A tryptophan on a helix of the bacterial phage P1-related protein marks the site for this nanobody, with an aspartate on either side of it in the sequence and a largely nonpolar patch nearby. All structures and binding effects described here are computed, and none has been tested by experiment.

Target: MRNQPDWLPPLVLLEDCGGDWDRYLETIYAYFKKDFIDSRPLFRGRRIALKRHPVSQGKEATFWHMTSEGKDEATRTPDLRRCERIRWPRPIIEQADAQGLKVWVSVRNKEDRIHIWLEGEDYVVVLAKRKDYVLPWTAFLVIYEHTRRKLRKEFEAYSRSQV

Starting nanobody: QVQLVESGGGLVQPGGSLRLSCAASGFPVPWYPMTWVRQAPGKGPEWIAVIFMGEIEYRTDSTKGRFTISRDNAKNTLYLQMTSLKPEDTALYYCAKDRRIFGIITIDYRGPGTQVTVSS

Structure prediction before any mutation:
Amino acid sequence: MRNQPDWLPPLVLLEDCGGDWDRYLETIYAYFKKDFIDSRPLFRGRRIALKRHPVSQGKEATFWHMTSEGKDEATRTPDLRRCERIRWPRPIIEQADAQGLKVWVSVRNKEDRIHIWLEGEDYVVVLAKRKDYVLPWTAFLVIYEHTRRKLRKEFEAYSRSQV
Amino acid sequence: QVQLVESGGGLVQPGGSLRLSCAASGFPVPWYPMTWVRQAPGKGPEWIAVIFMGEIEYRTDSTKGRFTISRDNAKNTLYLQMTSLKPEDTALYYCAKDRRIFGIITIDYRGPGTQVTVSS
Repeated sequence: MRNQPDWLPPLVLLEDCGGDWDRYLETIYAYFKKDFIDSRPLFRGRRIALKRHPVSQGKEATFWHMTSEGKDEATRTPDLRRCERIRWPRPIIEQADAQGLKVWVSVRNKEDRIHIWLEGEDYVVVLAKRKDYVLPWTAFLVIYEHTRRKLRKEFEAYSRSQV
Repeated sequence: QVQLVESGGGLVQPGGSLRLSCAASGFPVPWYPMTWVRQAPGKGPEWIAVIFMGEIEYRTDSTKGRFTISRDNAKNTLYLQMTSLKPEDTALYYCAKDRRIFGIITIDYRGPGTQVTVSS
């Protein structure tokens, strides 16, 4: 029995590219380009833009943020589980409200960050809130219970402030 | 432009140690499988070890336990720490950017190499 929701695309697996990392990287970038460059998604009526710089290997910073972990561009490490889910951020952003996902704003590094949590898959999409648009910032899996607990507390606090 | 430059080779006595460095430019080392290969005169290439996404695979039995692959992501540099060196370790050592992980290793780019000579 499959646990993945029907409205999400399948994972993009390295084995589907014959284990060829260069081919795989270009494949997941092509999906990212289709979802965020070749089209113009909205989040709650706000335009979605991209963080282009720094550009690496002809690919935008948002792409690398979505597929890797780490604070610094120079020490950032690829994350295969994030790469496999490259097709998920776009429908999660578009269908967050229709699917009843947990959505909240919290402050990170003195900036407002929108969190969209697909709880059943323990997957979080993060957008940076700007005046009249949003930027896809990163996406990650929730691995530890203490992290899950922290996210729930943030959502509950935010929900109380909106009533 | 991809560039790999090895250093740290030289003449060393049996039982000695060397640390080889591979400075990479034009691509981020952590995002690719990276390999150390050696080639002795008159012999085919020997794949020593590959590192990718925090996983390490040692491919040559005669160097296991004596040679350690590592990297420094901040410096975009790959290392090979060699200990208990033997005359049989005499070879040209080079690093490579590999196209695949776990299985068939296909060199995409390599450096010119650094010579290691183990002799009394």

Numbering runs sequentially along each chain, without an antibody scheme. Each mutant is made from the baseline, the best design so far, and compared with it.

What does Ile101Tyr+Phe102Asn do in the binder's CDR3?

Prediction: The mutant is predicted to bind worse. Binder Ile101 rests against target Leu14, while binder Phe102 has no steady partner. With both swaps the nanobody cannot be placed confidently, and their effects cannot be separated.

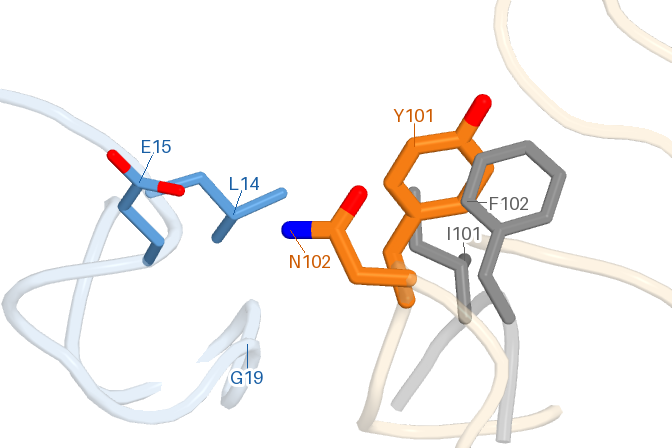
Ile101Tyr+Phe102Asn near target Leu14, Glu15 and Gly19, with old side chains gray, new ones orange and target residues blue. Each close-up shows one of several predicted models, with close polar atoms joined by dashes; the text goes by what most predictions agree on, which may be fewer bonds.

How does Trp31Met fare in CDR1?

Prediction: It is probably a predicted loss. Binder Trp31 lies against target Trp21, Leu25, Trp64, Thr67, Ser68 and Pro78, and its backbone hydrogen-bonds to Trp21. The mutant has no reliable pose, perhaps because a thin, flexible methionine cannot cover what the broad indole ring does.

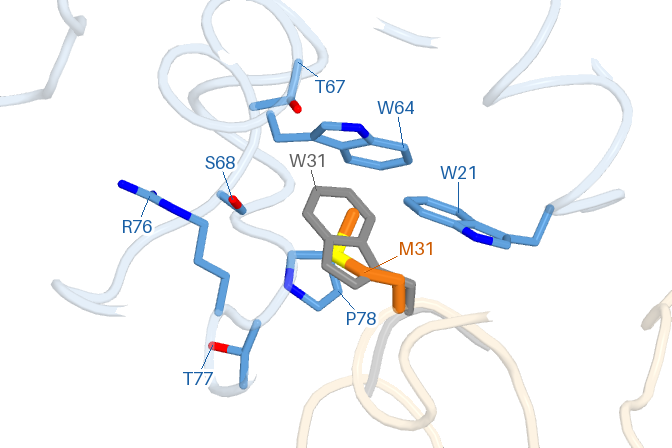
Trp31Met among target Trp21, Trp64, Thr67 and Pro78.

What about Trp31Tyr+Ile101Asn?

Prediction: The pair is expected to reduce affinity. A smaller ring replaces the indole on the nonpolar patch, and a polar amide replaces the binder's contact with target Leu14. Either swap could explain why no clear binding mode emerges.

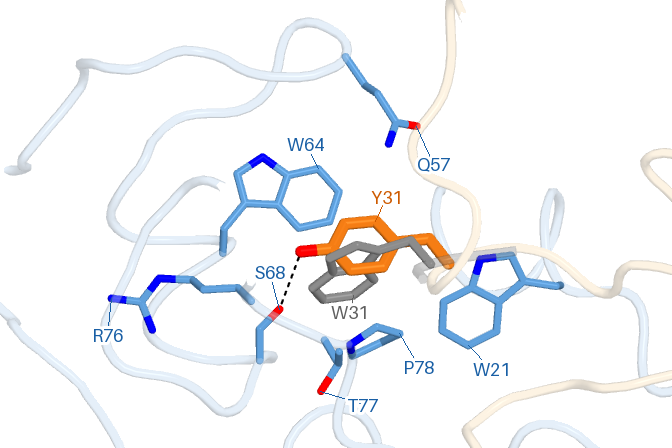
Trp31Tyr among target Trp21, Gln57, Trp64 and Pro78.

What follows from Tyr32Phe+Pro33Val in CDR1?

Prediction: This combination is predicted to be deleterious. Both original residues touch target Trp21, and binder Tyr32 also contacts and hydrogen-bonds to target Gln57. Phenylalanine lacks the hydroxyl and valine lacks proline's backbone restraint, both plausible reasons for the mutant's uncertain placement.

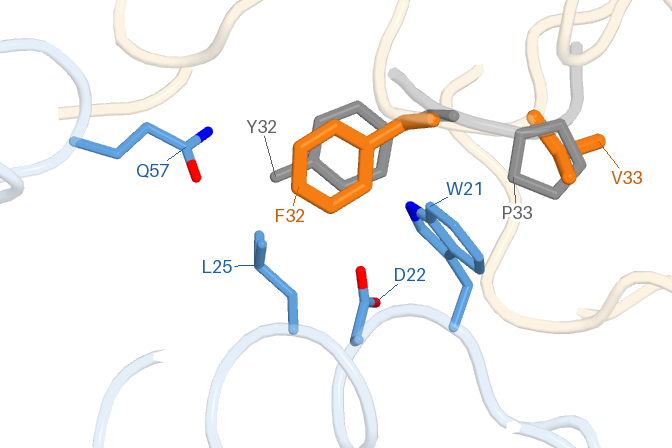
Tyr32Phe+Pro33Val beside target Trp21, Asp22, Leu25 and Gln57.

In CDR2, what is the effect of Met53Leu?

Prediction: The swap brings a predicted loss. Binder Met53 nestles against target Trp21, Pro78 and Leu80. Leucine is also nonpolar but yields no dependable pose, suggesting that shape matters here.

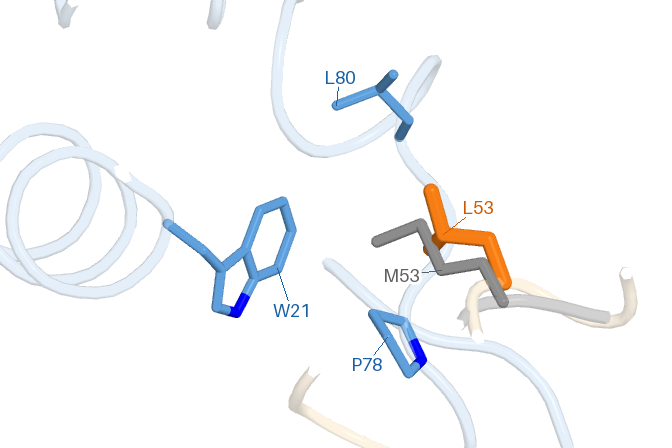
Met53Leu beside target Trp21, Pro78 and Leu80.

And Met53Trp?

Prediction: It too is predicted to bind worse, with its contacts unresolved. Taken with leucine, the bulky ring suggests that the space by target Trp21, Pro78 and Leu80 suits a slender, unbranched chain.

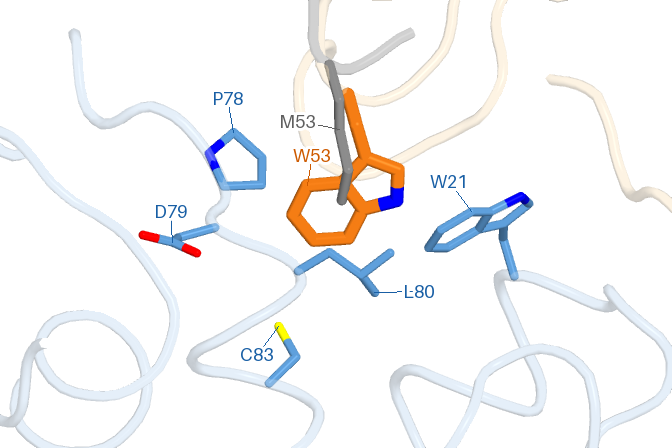
Met53Trp near target Trp21, Pro78, Asp79, Leu80 and Cys83.

How does Ile101Arg affect binding?

Prediction: It is expected to reduce affinity. A long, charged side chain replaces the compact hydrocarbon touching target Leu14, and the docking becomes uncertain. Arginine may be a poor partner for that leucine, despite the target's nearby acids.

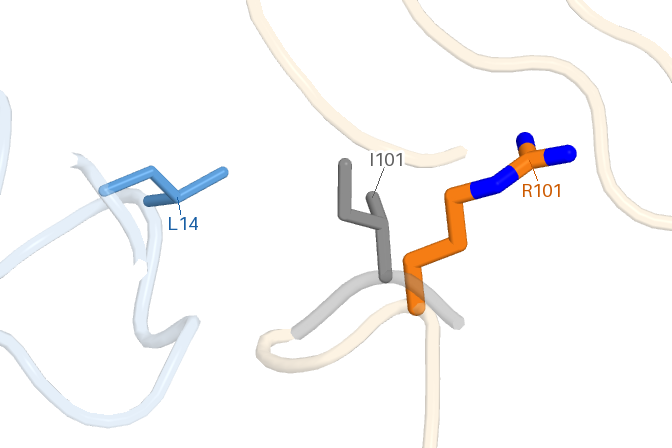
Ile101Arg beside target Leu14.

What happens with Glu55Leu in CDR2?

Prediction: The swap is predicted to be deleterious. Binder Glu55 makes no consistent contact with the target, and the mutant cannot be positioned reliably. The contacts do not explain this result.

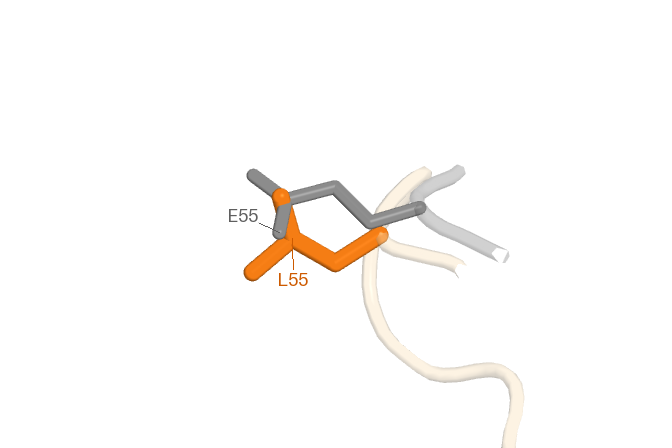
Glu55Leu, with no target residue near enough to draw.

Where does Phe52Gly+Ile101Lys lead?

Prediction: It leads to a predicted loss. Glycine removes the CDR2 ring that leans on target Trp21, while lysine adds a charge where the binder meets target Leu14. No settled pose results, and either swap could be responsible.

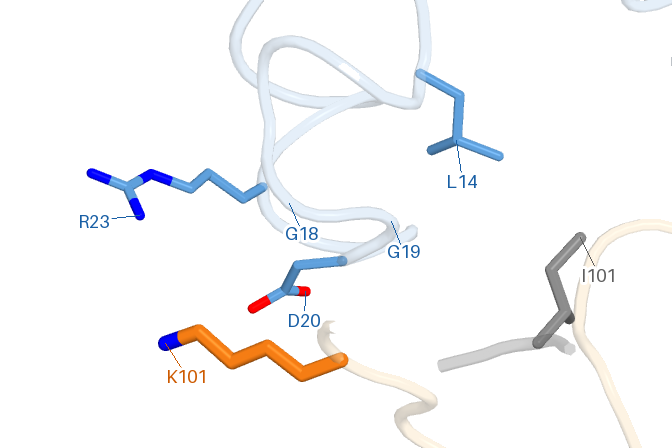
Ile101Lys, laid onto the earlier design's pose, near target Leu14, Gly18, Gly19, Asp20 and Arg23.

What does Phe52Trp do?

Prediction: This mutant is predicted to bind worse. Binder Phe52 meets target Trp21 as one aromatic against another. The larger indole gives no trustworthy placement and may not fit there. The starting design is still the baseline.

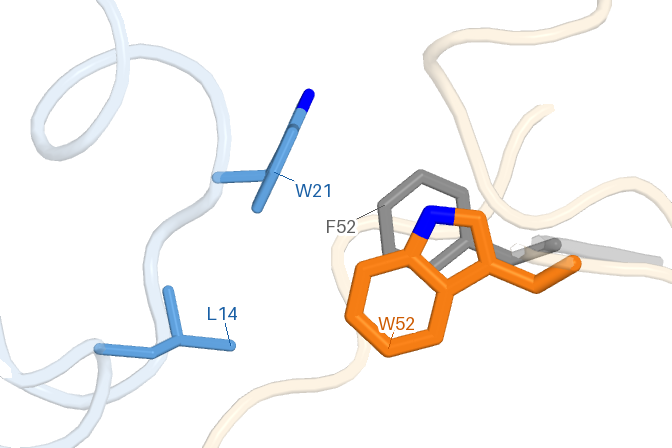
Phe52Trp beside target Leu14 and Trp21.

How does Pro30Gly+Phe102Asn fare?

Prediction: It gives a large predicted gain and becomes the baseline. Binder Pro30 grazes target Arg76 and Pro78, and the glycine grazes Thr77 and Pro78. Binder Asn102 just reaches target Gly18, whereas the phenylalanine has no steady contact.

The clearer changes lie elsewhere. Binder Trp31 adds packing against target Thr77, and binder Tyr32 against target Asp22, although binder Arg99 loses its salt bridge to Asp22. Glycine may let CDR1 settle more closely, and asparagine may suit an exposed position, but neither swap is tested alone.

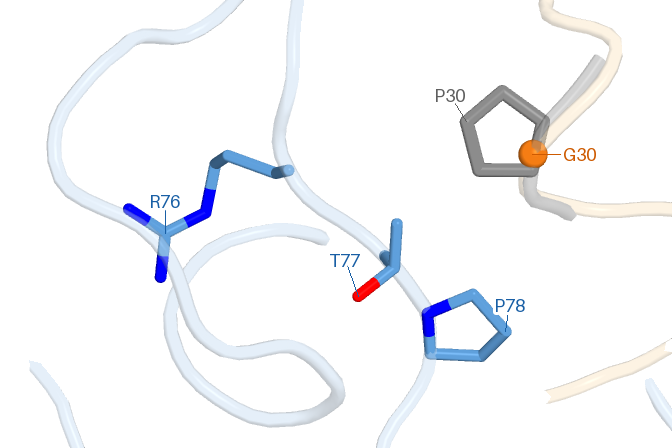
Pro30Gly beside target Arg76, Thr77 and Pro78.

On this baseline, what does Ile101Tyr do?

Prediction: The mutant is predicted to bind far worse. Binder Ile101 now only brushes target Asp20, yet tyrosine leaves the complex without a convincing pose. So light a contact explains little, though the ring might disturb the shape of CDR3.

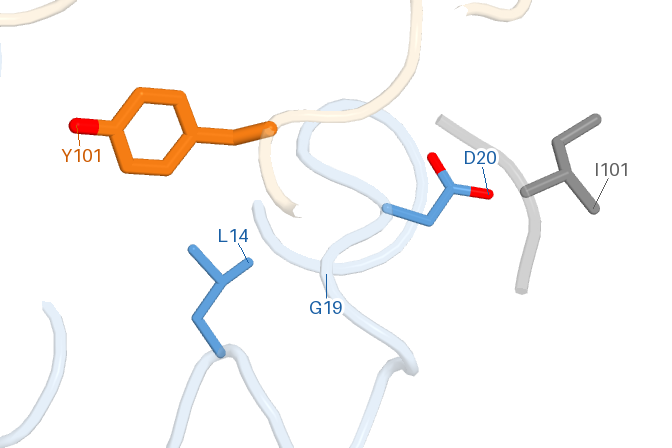
Ile101Tyr, laid onto the earlier design's pose, near target Leu14, Gly19 and Asp20.

What about Ile101Phe?

Prediction: It is expected to reduce affinity sharply. The light touch on target Asp20 gives way to a hydrogen bond between the backbones of binder Phe101 and target Gly19. Binder Arg99 gains a backbone bond to target Trp21, while binder Tyr32 loses its packing on target Asp22. These shifts do not clearly account for the size of the loss, and they show that added hydrogen bonds need not mean a better design.

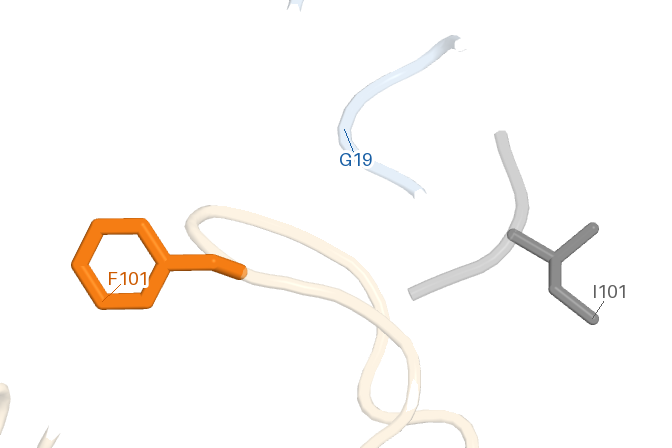
Ile101Phe beside target Gly19, with the old binder laid onto the new pose.

Back in CDR1, what comes of Trp31Leu?

Prediction: A large predicted loss follows. In the baseline, binder Trp31 spans the patch around target Trp21, Trp64 and Pro78 and hydrogen-bonds to the backbone of target Arg76. Leucine offers neither that breadth nor a side-chain donor, and its placement is unresolved. As with methionine, nonpolar character alone seems insufficient.

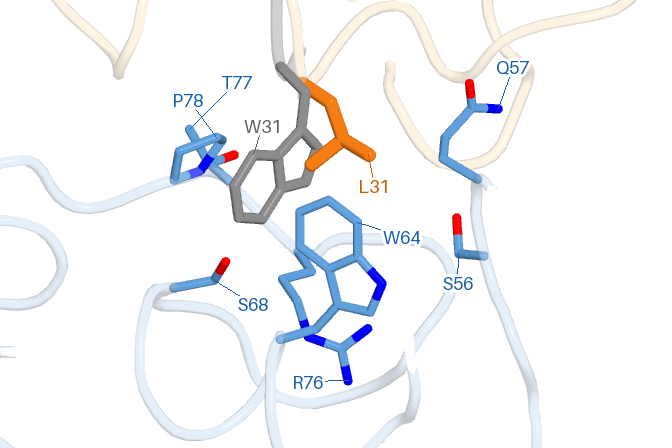
Trp31Leu among target Gln57, Trp64, Arg76 and Pro78.

How does Asp98Val in CDR3 change things?

Prediction: The swap is predicted to be beneficial and joins the baseline. Both aspartate and valine only skim target Asp22, while binder Arg100 gains packing against target Gly19. A reasonable inference is that removing a negative charge eases repulsion from this acidic stretch.

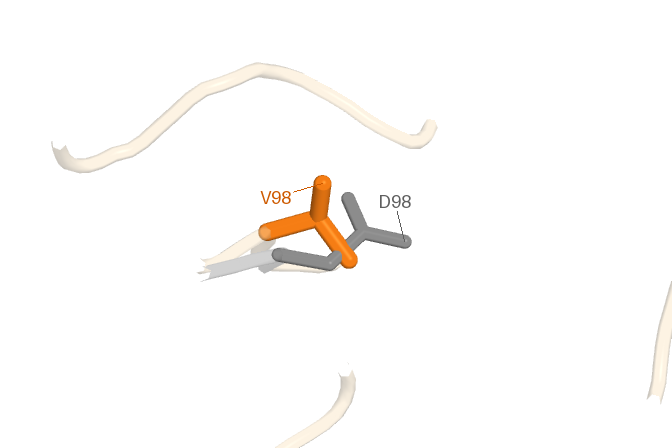
Asp98Val, with no target residue close enough to be shown.

What is the effect of Phe52Tyr+Arg100Phe?

Prediction: The pair is predicted to be strongly deleterious. Binder Tyr52 keeps the contact with target Trp21 and adds Leu14, but binder Phe100 trades packing on target Gly19 for glancing contacts with Gly18, Gly19 and Asp20. Binder Trp31 and Tyr32 both lose target Leu25, and Trp31 also loses target Thr67. This loosening of CDR1 may be the cost, though it cannot be assigned to either swap.

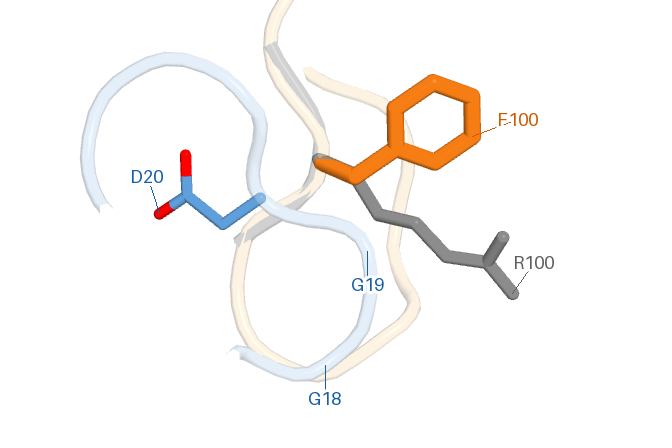
Arg100Phe beside target Gly18, Gly19 and Asp20.

What happens with Arg99Leu?

Prediction: The mutant is predicted to bind much worse. Binder Arg99 lies against target Asp20 and Asp22 and forms a salt bridge with Asp20. Leucine cannot pair with an acid, which plausibly explains why no firm pose is found.

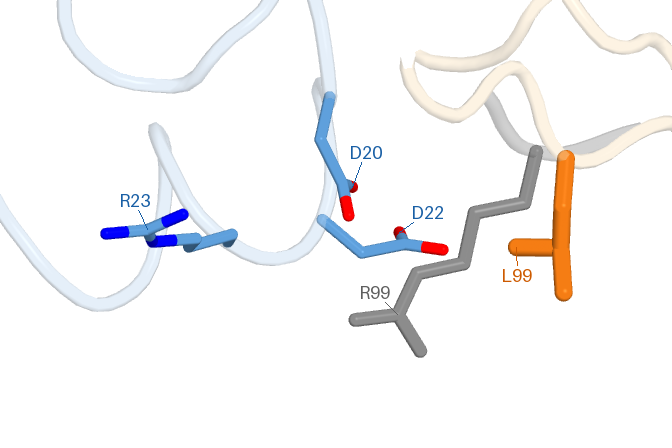
Arg99Leu near target Asp20, Asp22 and Arg23.

And what does Tyr58Gln do in CDR2?

Prediction: It is expected to enhance affinity and is carried forward. Neither side chain touches the target steadily, but the CDR3 contacts shift. Binder Arg100 and Asn102 form backbone-to-backbone hydrogen bonds with target Asp20 and Gly18, respectively, and binder Ile101 settles against Asp20. Binder Arg99 stops packing on target Asp20 but keeps the salt bridge, and binder Arg100 stops packing on target Gly19. The contacts do not reveal how the swap causes this.

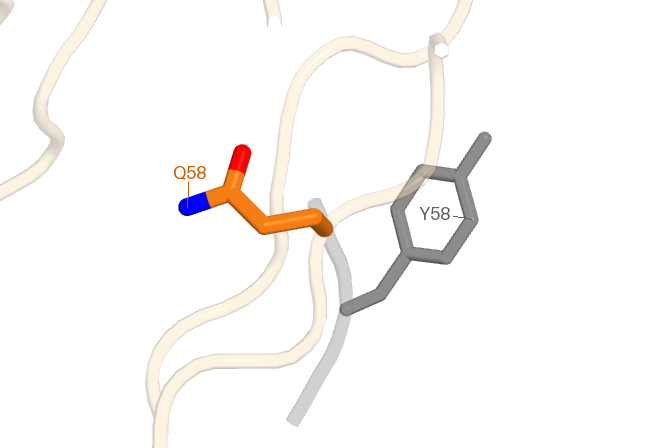
Tyr58Gln, with no target residue within drawing range.

The best design carries Pro30Gly+Tyr58Gln+Asp98Val+Phe102Asn. It is predicted to bind far better than the start, with moderate confidence in its modeled interface.

Final nanobody: QVQLVESGGGLVQPGGSLRLSCAASGFPVGWYPMTWVRQAPGKGPEWIAVIFMGEIEQRTDSTKGRFTISRDNAKNTLYLQMTSLKPEDTALYYCAKVRRINGIITIDYRGPGTQVTVSS

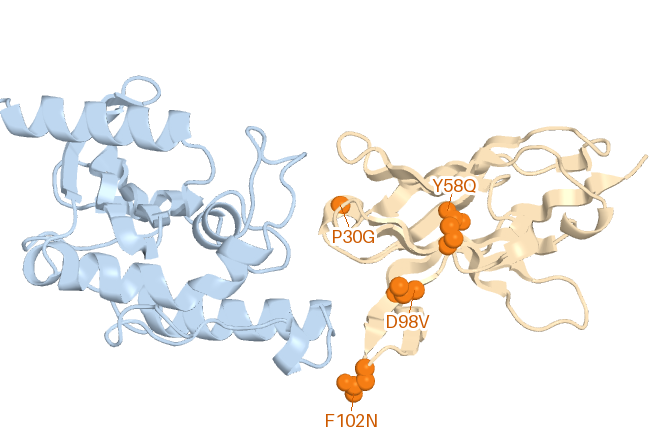
The whole final complex, with the target pale blue, the binder pale orange and side chains that differ from the start as orange spheres.

The predictions favor a binder that surrounds target Trp21 with closely fitted side chains. These are tryptophan at binder position 31, which also covers the neighboring patch, tyrosine at 32, proline at 33, phenylalanine at 52 and methionine at 53, although 32 and 33 are only tested together. Facing target Asp20 and Asp22, they favor positive charge, supplied by binder Arg99 and the untested Lys97, and valine over aspartate at 98. They also favor isoleucine at 101, glutamine at 58, and glycine at 30 together with asparagine at 102.

The predictions argue against smaller residues at binder position 31, tryptophan at 52 or 53, leucine at 53, 55 or 99, and aromatic residues or arginine at 101. Every predicted gain here leaves the main contact residues in place and comes from positions that touch the target lightly or not at all.